# Fitting a helical minibinder to a NUDIX hydrolase

The starting design is a 68-residue, three-helix minibinder that lays its first helix across a NUDIX hydrolase from Actinomycetes. Every structure and binding outcome here comes from computation, with no experimental measurement.

Target: MTEIIRNLRVAAYAVIIEDGRMLLSRWLGPDRPRWILPGGGLDHGEDPYDAVVREVFEETGYRAEVDRLLGIQNVYGPMVRNGVEVDYHRIRIMYEAHVVGGELTFEIGGSTDQAAWFPLEDVPALDHVESVDYALELLRVLPKDGRIESFT

Starting binder: QEYLLFEDLMDMAKKARRYLKRVEARDGPDSDASKRAKRLYEEVLAAVQAGDLDEAREVLDEIERLAQ

Co-folded model of the target and the binder:
């Protein structure tokens, strides 16, 4: 049997909507830029609440406060990368949050090059990652257990 | 899906930026340590853009040590 590398990542992301607009960050990835929720992986021992506040500030310049847990997305599956099988497992904790201070900024020459507000109705047409779609579904359904069972 | 492949890479780039900012705050942006940290940060970004996790990790560890 071929040995498969297992890779678990836990991350926290912010869903911030003000005046009908969603705050997103733009990641300059290896293949193409994509819009993502502000957020990222937890440091070892870091509370997800603290992680999402830290990531919003780092990526957007805003200070945020968490309002509620919207839900948790579970994604996994084997993939081949550079000839190696990796079984990816992602736990994405999604918080609803709001801005309490700071100014929208973004770094020149950094890993993310922009943060911006988009009208909610425009978000589906953006070149975005699938976790943004999951967040939109959480907002629409507001499931009591924080789960969208049949998301694809 | 493509995003899954890049999430670890994204975290590495963000950590590298934090280490760079820590060195700059400690030693000033024009210090020799900060100039080296900036060069290492650019190397992390290049490895991330190439999808080279092993190289990105190696350089990230170096900038982390510099930021200690």
């Amino acid at each position: 049997m071929t040995e498969i590398i297992r890779n678990l990542r836990v991350a926290a992301y912010a869903v911030i909507i003000e005046d009908g607009r969603m705050l997103l960050s733009r990641w300059l990835g290896p293949d193409r830029p994509r819009w993502i929720l502000p957020g990222g992986g937890l440091d070892h021992g870091e509370d997800p609440y603290d992680a999402v506040v830290r990531e919003v500030f780092e990526e957007t310049g805003y200070r945020a406060e968490v309002d509620r847990l919207l839900g948790i997305q579970n994604v996994y599956g084997p993939m081949v990368r550079n000839g190696v099988e990796v079984d990816y497992h992602r736990i994405r904790i999604m918080y609803e949050a709001h801005v309490v201070g700071g100014e929208l900024t973004f770094e020149i020459g950094g890993s993310t090059d922009q943060a911006a507000w988009f009208p909610l109705e425009d978000v589906p047409a953006l070149d975005h990652v699938e976790s943004v779609d999951y967040a939109l579904e959480l907002l629409r359904v507001l499931p009591k257990d924080g789960r969208i069972e049949s998301f694809t | 899906q493509e995003y899954l492949l890049f999430e670890d890479l994204m975290d590495m780039a963000k950590k590298a930026r934090r280490y760079l900012k820590r060195v700059e705050a400690r030693d000033g942006p024009d210090s020799d340590a900060s100039k080296r940290a900036k060069r290492l940060y650019e190397e992390v970004l290049a490895a991330v853009q190439a999808g080279d996790l092993d190289e990105a990790r190696e350089v990230l560890d170096e900038i982390e040590r510099l930021a200690q």

Binder Glu7 and Asp8 face a basic patch formed by target Arg9, Arg90 and Arg92. Binder Met10 rests against target Trp27 and Ile36, while binder Lys14, Arg17 and Arg18 meet acidic side chains. Each mutant of the binder is compared with the parent, meaning the best design so far.

## The edges of the interface

Should we expect E2Y+D8E+R18T+V48Y to boost binding? No, little change is predicted. Positions 2, 8 and 18 lose salt bridges to target Arg34, Arg90, Asp43 and Glu58. The new Tyr48 hydrogen-bonds to target Trp27 and the Leu28 backbone, perhaps compensating. The parent stays.

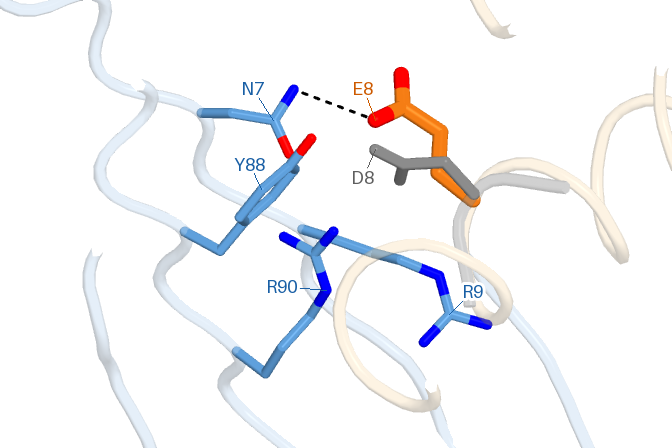
D8E near target Asn7 and Arg90, with the old side chain gray, the new one orange and target residues blue. The close-ups each come from a single predicted structure, whose polar contacts are dashed; the text follows the consensus of the predictions, so the two can differ.

What is the expected effect of E2K+D8E+Y41H+L45F? Essentially none. Binder Glu8 again keeps the hydrogen bond to target Asn7 but misses Arg90. The new Lys2, His41 and Phe45 touch target loops at Pro30, Gly109 and Leu28, respectively, without displacing the parent.

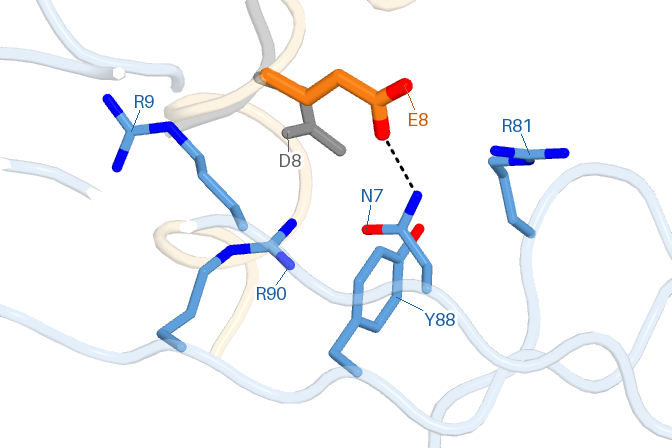
D8E with target Asn7, Arg9 and Arg90.

Should Q1K+Q49F count as a gain-of-binding mutant? No, it is predicted to be neutral. Binder Lys1 leans more firmly on target Met79, and binder Phe49 finds target Leu28. These peripheral contacts seem to add little, and neither mutation is kept.

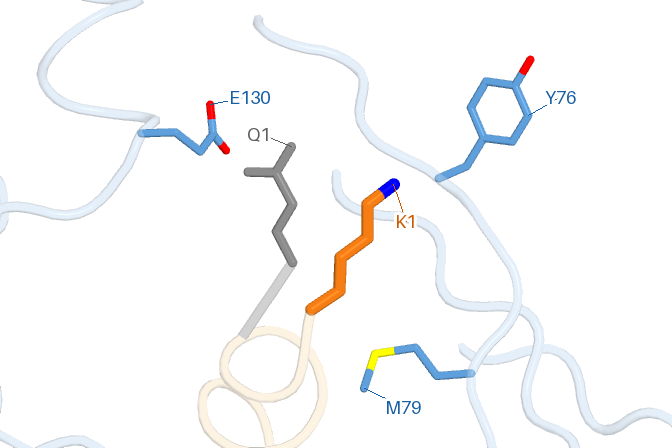
Q1K beside target Tyr76, Met79 and Glu130.

## Along the first helix

Should we expect M10V+Q49E+L53F to strengthen binding? No, a decline is predicted. Binder Val10 still touches target Trp27 but no longer reaches Ile36, while positions 49 and 53 keep their partners. The shorter side chain at 10 is a plausible cause, though it is not tested alone.

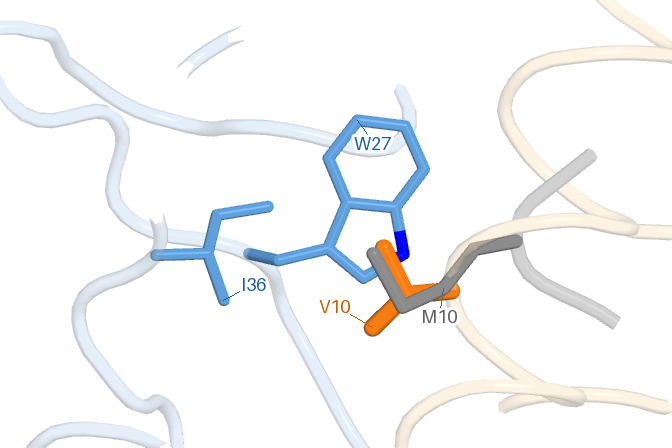
M10V with target Trp27 and Ile36.

How is E7K+A13I+R18N expected to affect binding? It is predicted to weaken it severely. The mutant has no reliable pose, so its contacts are unknown. Putting lysine where binder Glu7 paired with target Arg9, Arg90 and Arg92 probably causes repulsion, but the other mutations may contribute.

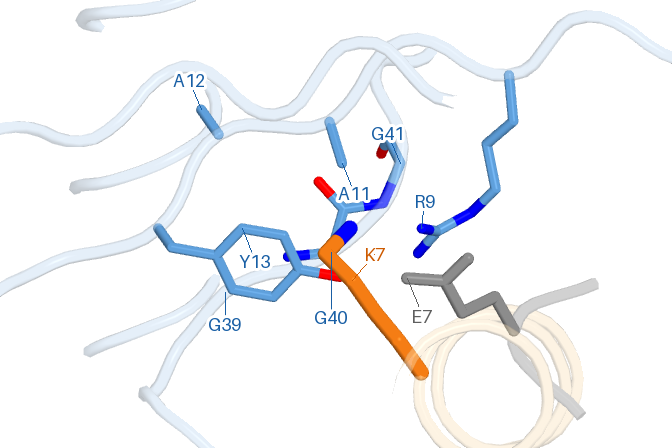
E7K near target Arg9 and Tyr13, with the mutant laid onto the parent's pose.

Is Q1R+E7S+R17Y+Y41D a gain-of-binding mutant? No, it is predicted to lose binding, and its placement is also uncertain. It removes both the acid at position 7 and the arginine that paired with target Glu107. Either loss could matter.

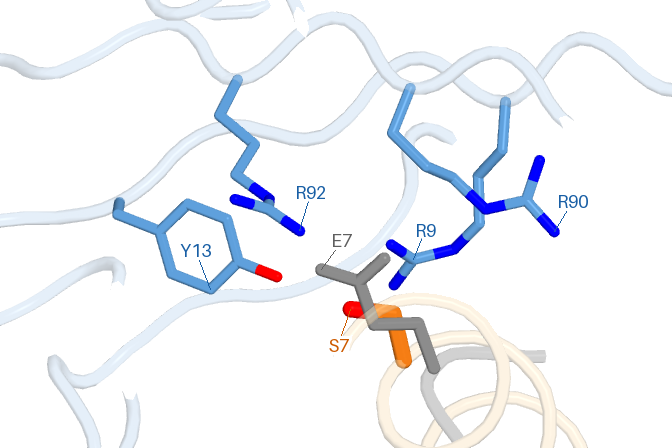
E7S with target Arg9, Tyr13, Arg90 and Arg92.

Should we expect Y3W+L5E+K14G to boost binding? No, the prediction hardly moves. Binder Gly14 gives up the salt bridges to target Glu55 and Glu59. New contacts may offset this: binder Trp3 lies against target Trp27 and Glu130, and binder Glu5 pairs with target Arg81.

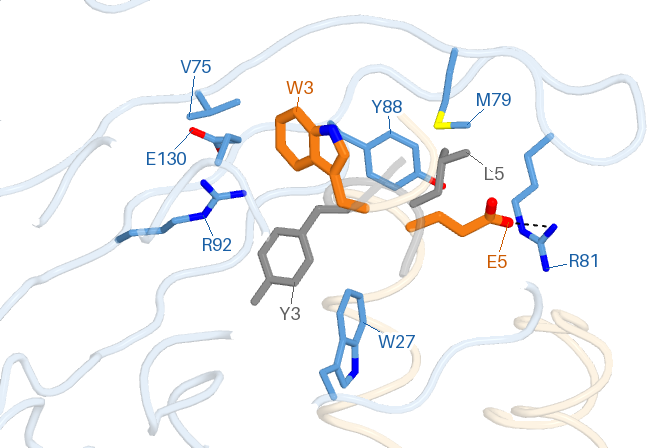
Y3W and L5E among target Trp27, Arg81, Arg92 and Glu130.

What should E2N+L4G+F6N+E64R do to binding? It is expected to have little effect. Binder Gly4 loses contact with target Val75 but retains the hydrogen bond to Arg90, which uses the binder's backbone. Binder Asn6 lies against target Trp27 and Pro30, and binder Asp54 picks up target Arg81 and Asn82. The starting design remains the parent.

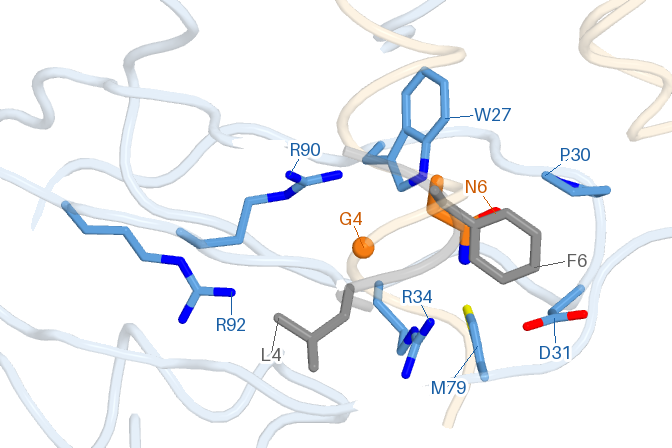
F6N and L4G near target Trp27, Pro30 and Arg90.

## Beside target Trp27 and Ile36

Should M10W be considered a gain-of-binding mutant? Yes, it is predicted to gain binding. Like methionine, tryptophan touches target Trp27 and Ile36, but its broad ring probably covers them more fully. The backbone of binder Gly51 also gains a hydrogen bond to target Arg81. This mutant becomes the parent.

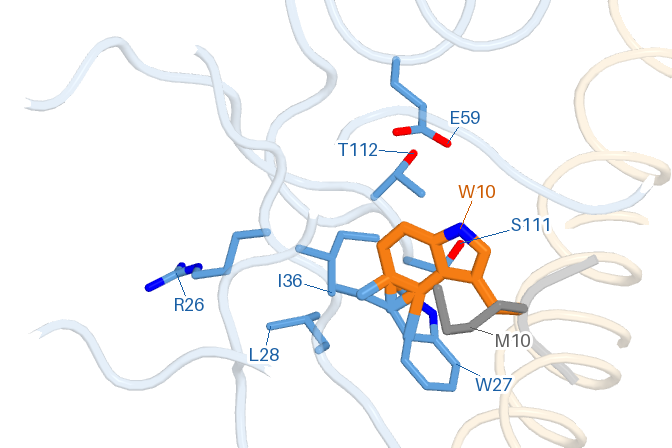
M10W with target Trp27, Ile36 and Glu59.

Should we expect W10S+Q49I to improve binding? No, a decline is likely. Binder Ser10 hydrogen-bonds to target Trp27 but, like valine earlier, falls short of Ile36. Position 49 only grazes the target either way, which points toward the lost bulk at 10.

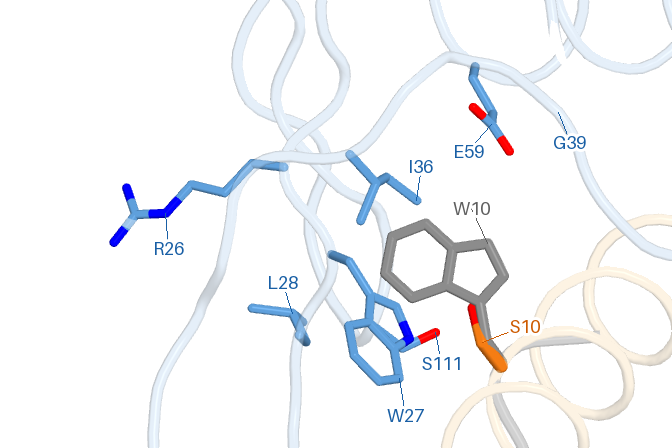
W10S with target Trp27 and Ile36.

What is the expected effect of F6H+W10K+L45I? It is expected to enhance binding. The hydrocarbon stem of binder Lys10 keeps contact with target Trp27 and Ile36, while its charged tip reaches Glu59 and the Gly39 backbone. That dual role may explain the gain, although His6 (still against target Trp27 and Pro30) and Ile45 (brushing target Gly109) arrive with it. All three are carried forward.

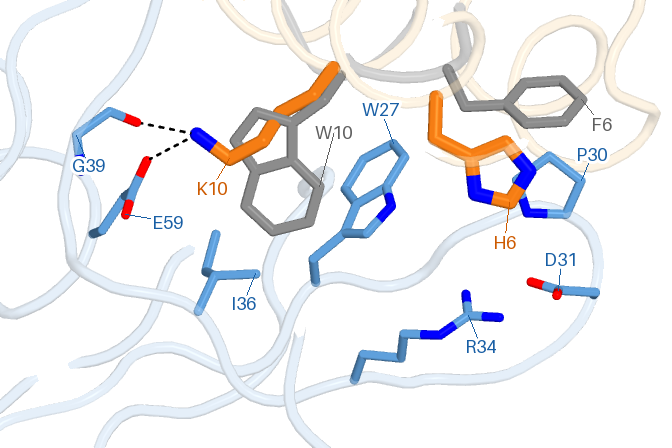
W10K and F6H with target Trp27, Pro30, Ile36, Gly39 and Glu59.

## The binder's N-terminal end

Is Q1M+L5E a gain-of-binding mutant? Yes, it is predicted to bind better, and it becomes the parent. Binder Glu5 hydrogen-bonds to target Tyr88, whereas leucine lay against Arg81, and binder Met1 only skims target Met79. L5E also appeared in a neutral mutant, so its value may depend on context.

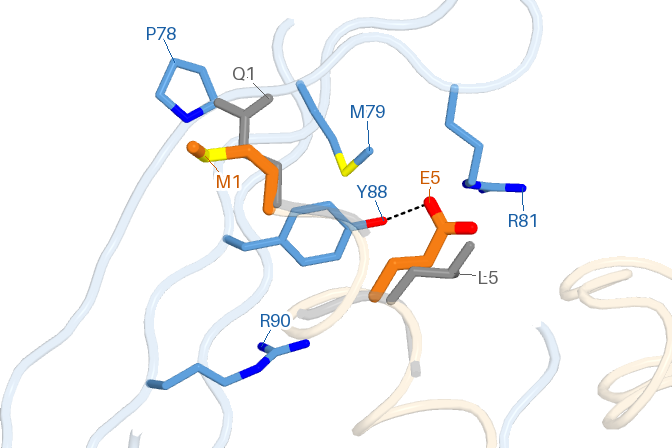
L5E and Q1M near target Met79, Arg81 and Tyr88.

Should we expect Y3E+D8A+Y41F+R57E to boost binding? Yes, a boost is likely. Binder Tyr3 merely rested on target Val129. Its replacement, Glu3, forms a salt bridge with target Arg92 and hydrogen-bonds to Ser131 and the backbone of Glu130 and Ser131, despite the nearby charge of Glu130. Binder Glu57 also pairs with target Arg81.

Together, these gains seem to outweigh what is lost, including the bonds from binder Asp8 to target Asn7 and Arg90, and from binder Glu5 to target Tyr88. All four mutations enter the parent.

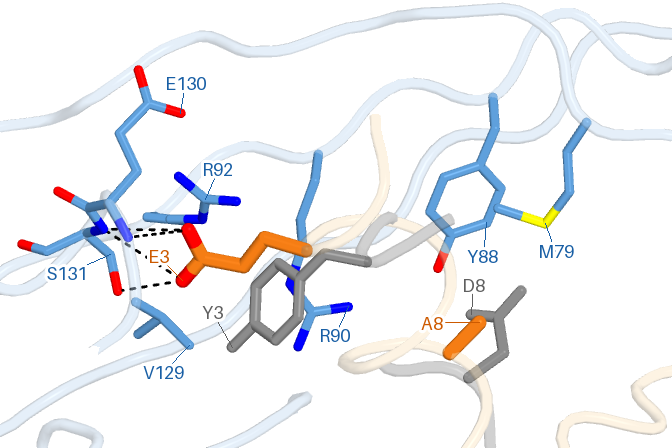
Y3E and D8A with target Tyr88, Arg90, Arg92, Glu130 and Ser131.

## The target's acidic patch and its surroundings

What is L9V+K14R expected to do to binding? It is predicted to diminish it sharply. Binder Arg14 still pairs with target Glu55, Glu58 and Glu59 but loses Glu107, and binder Val9 no longer reaches target Pro30. The hydrogen bond from binder His6 to target Trp27 also disappears. These modest changes do not fully explain so large a drop.

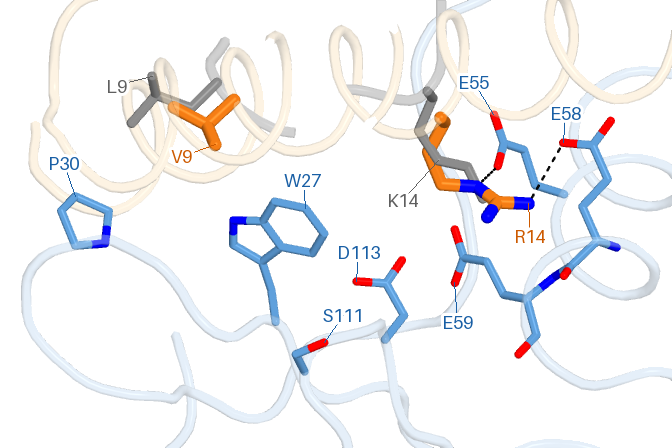
K14R and L9V with target Trp27, Pro30, Glu55, Glu58 and Glu59.

Should E3Q+L4R+K14R+D54P be considered a gain-of-binding mutant? No, a large loss is predicted. Binder Gln3 loses the glutamate's salt bridge and hydrogen bonds. Binder Arg4 keeps target Val75 but leaves Tyr76, Tyr88 and Arg90, and binder Pro54 cannot form a salt bridge with target Arg81. Arg14 retains the lysine's acidic partners here, so the contacts point mainly to the other mutations.

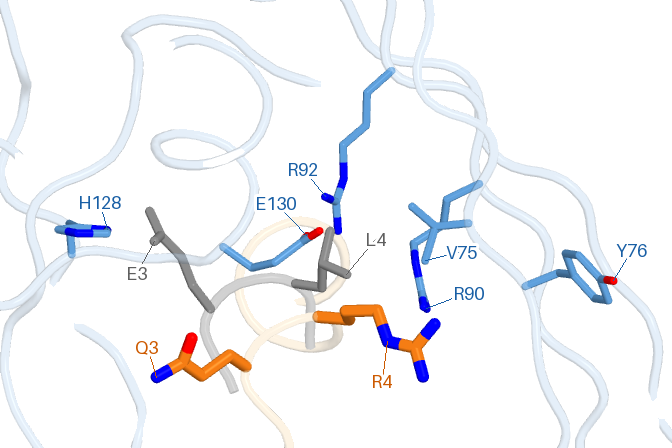
L4R and E3Q near target Val75, Arg90, Arg92 and Glu130, with the parent laid onto the mutant's pose.

Should we expect K10Y to boost binding? No, expect a decline. Binder Tyr10 covers target Trp27 and Ile36 and touches Glu59, but loses the salt bridge there and the hydrogen bond to Gly39. Binder Lys14 also lets go of target Glu58 and Glu107. This single mutation suggests that lysine's charge adds something that bulk alone does not, and the parent stays.

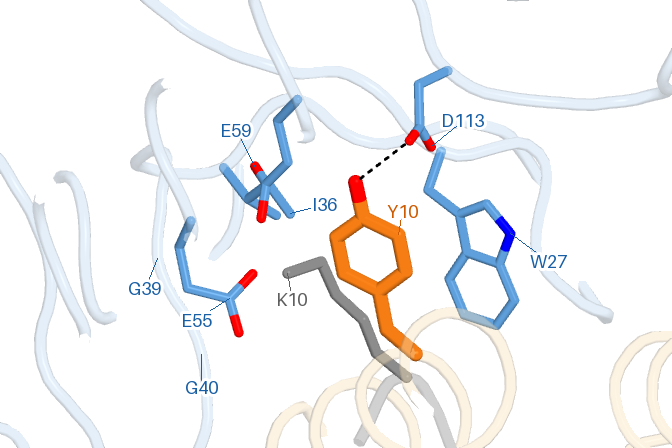
K10Y with target Trp27, Ile36, Gly39 and Glu59.

## What the target asks of a binder

The best design carries Q1M+Y3E+L5E+F6H+D8A+M10K+Y41F+L45I+R57E. It is predicted to bind far better than the start, with a confidently modelled interface.

Final binder: MEELEHEALKDMAKKARRYLKRVEARDGPDSDASKRAKRLFEEVIAAVQAGDLDEAEEVLDEIERLAQ

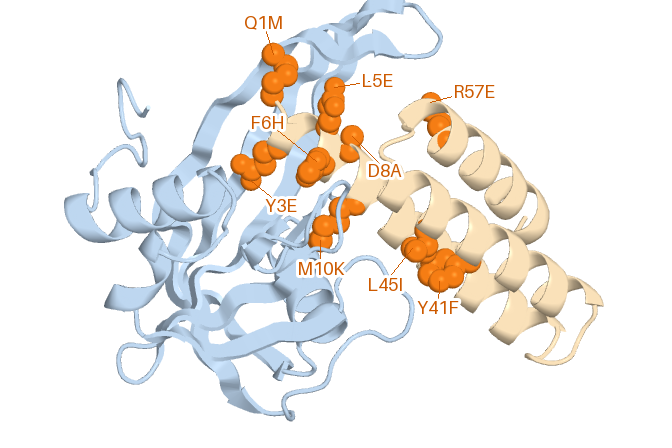
The final complex, with the target pale blue, the binder pale orange and side chains that differ from the start as orange spheres.

The predictions favor a helix whose charges complement the target's. Binder positions 3 and 7 suit glutamates facing target Arg90 and Arg92, while binder Lys14 and Arg17 meet the acidic patch of Glu55, Glu58, Glu59 and Glu107. Between them, position 10 favors a side chain long enough to span target Trp27 and Ile36, with lysine also reaching Glu59.

Binder Leu4, His6 and Leu9 supply packing around target Val75, Trp27 and Pro30, and acids at binder 54 and 57 pair with target Arg81. Positions 2 and 8 appear tolerant.

The predictions argue against short side chains or tyrosine in place of Lys10, and against removing the acid at 7. Arginine at 14 also warrants caution, since it appears only in mutants with large predicted losses. Apart from position 10, these preferences are inferred entirely from mutations made in groups.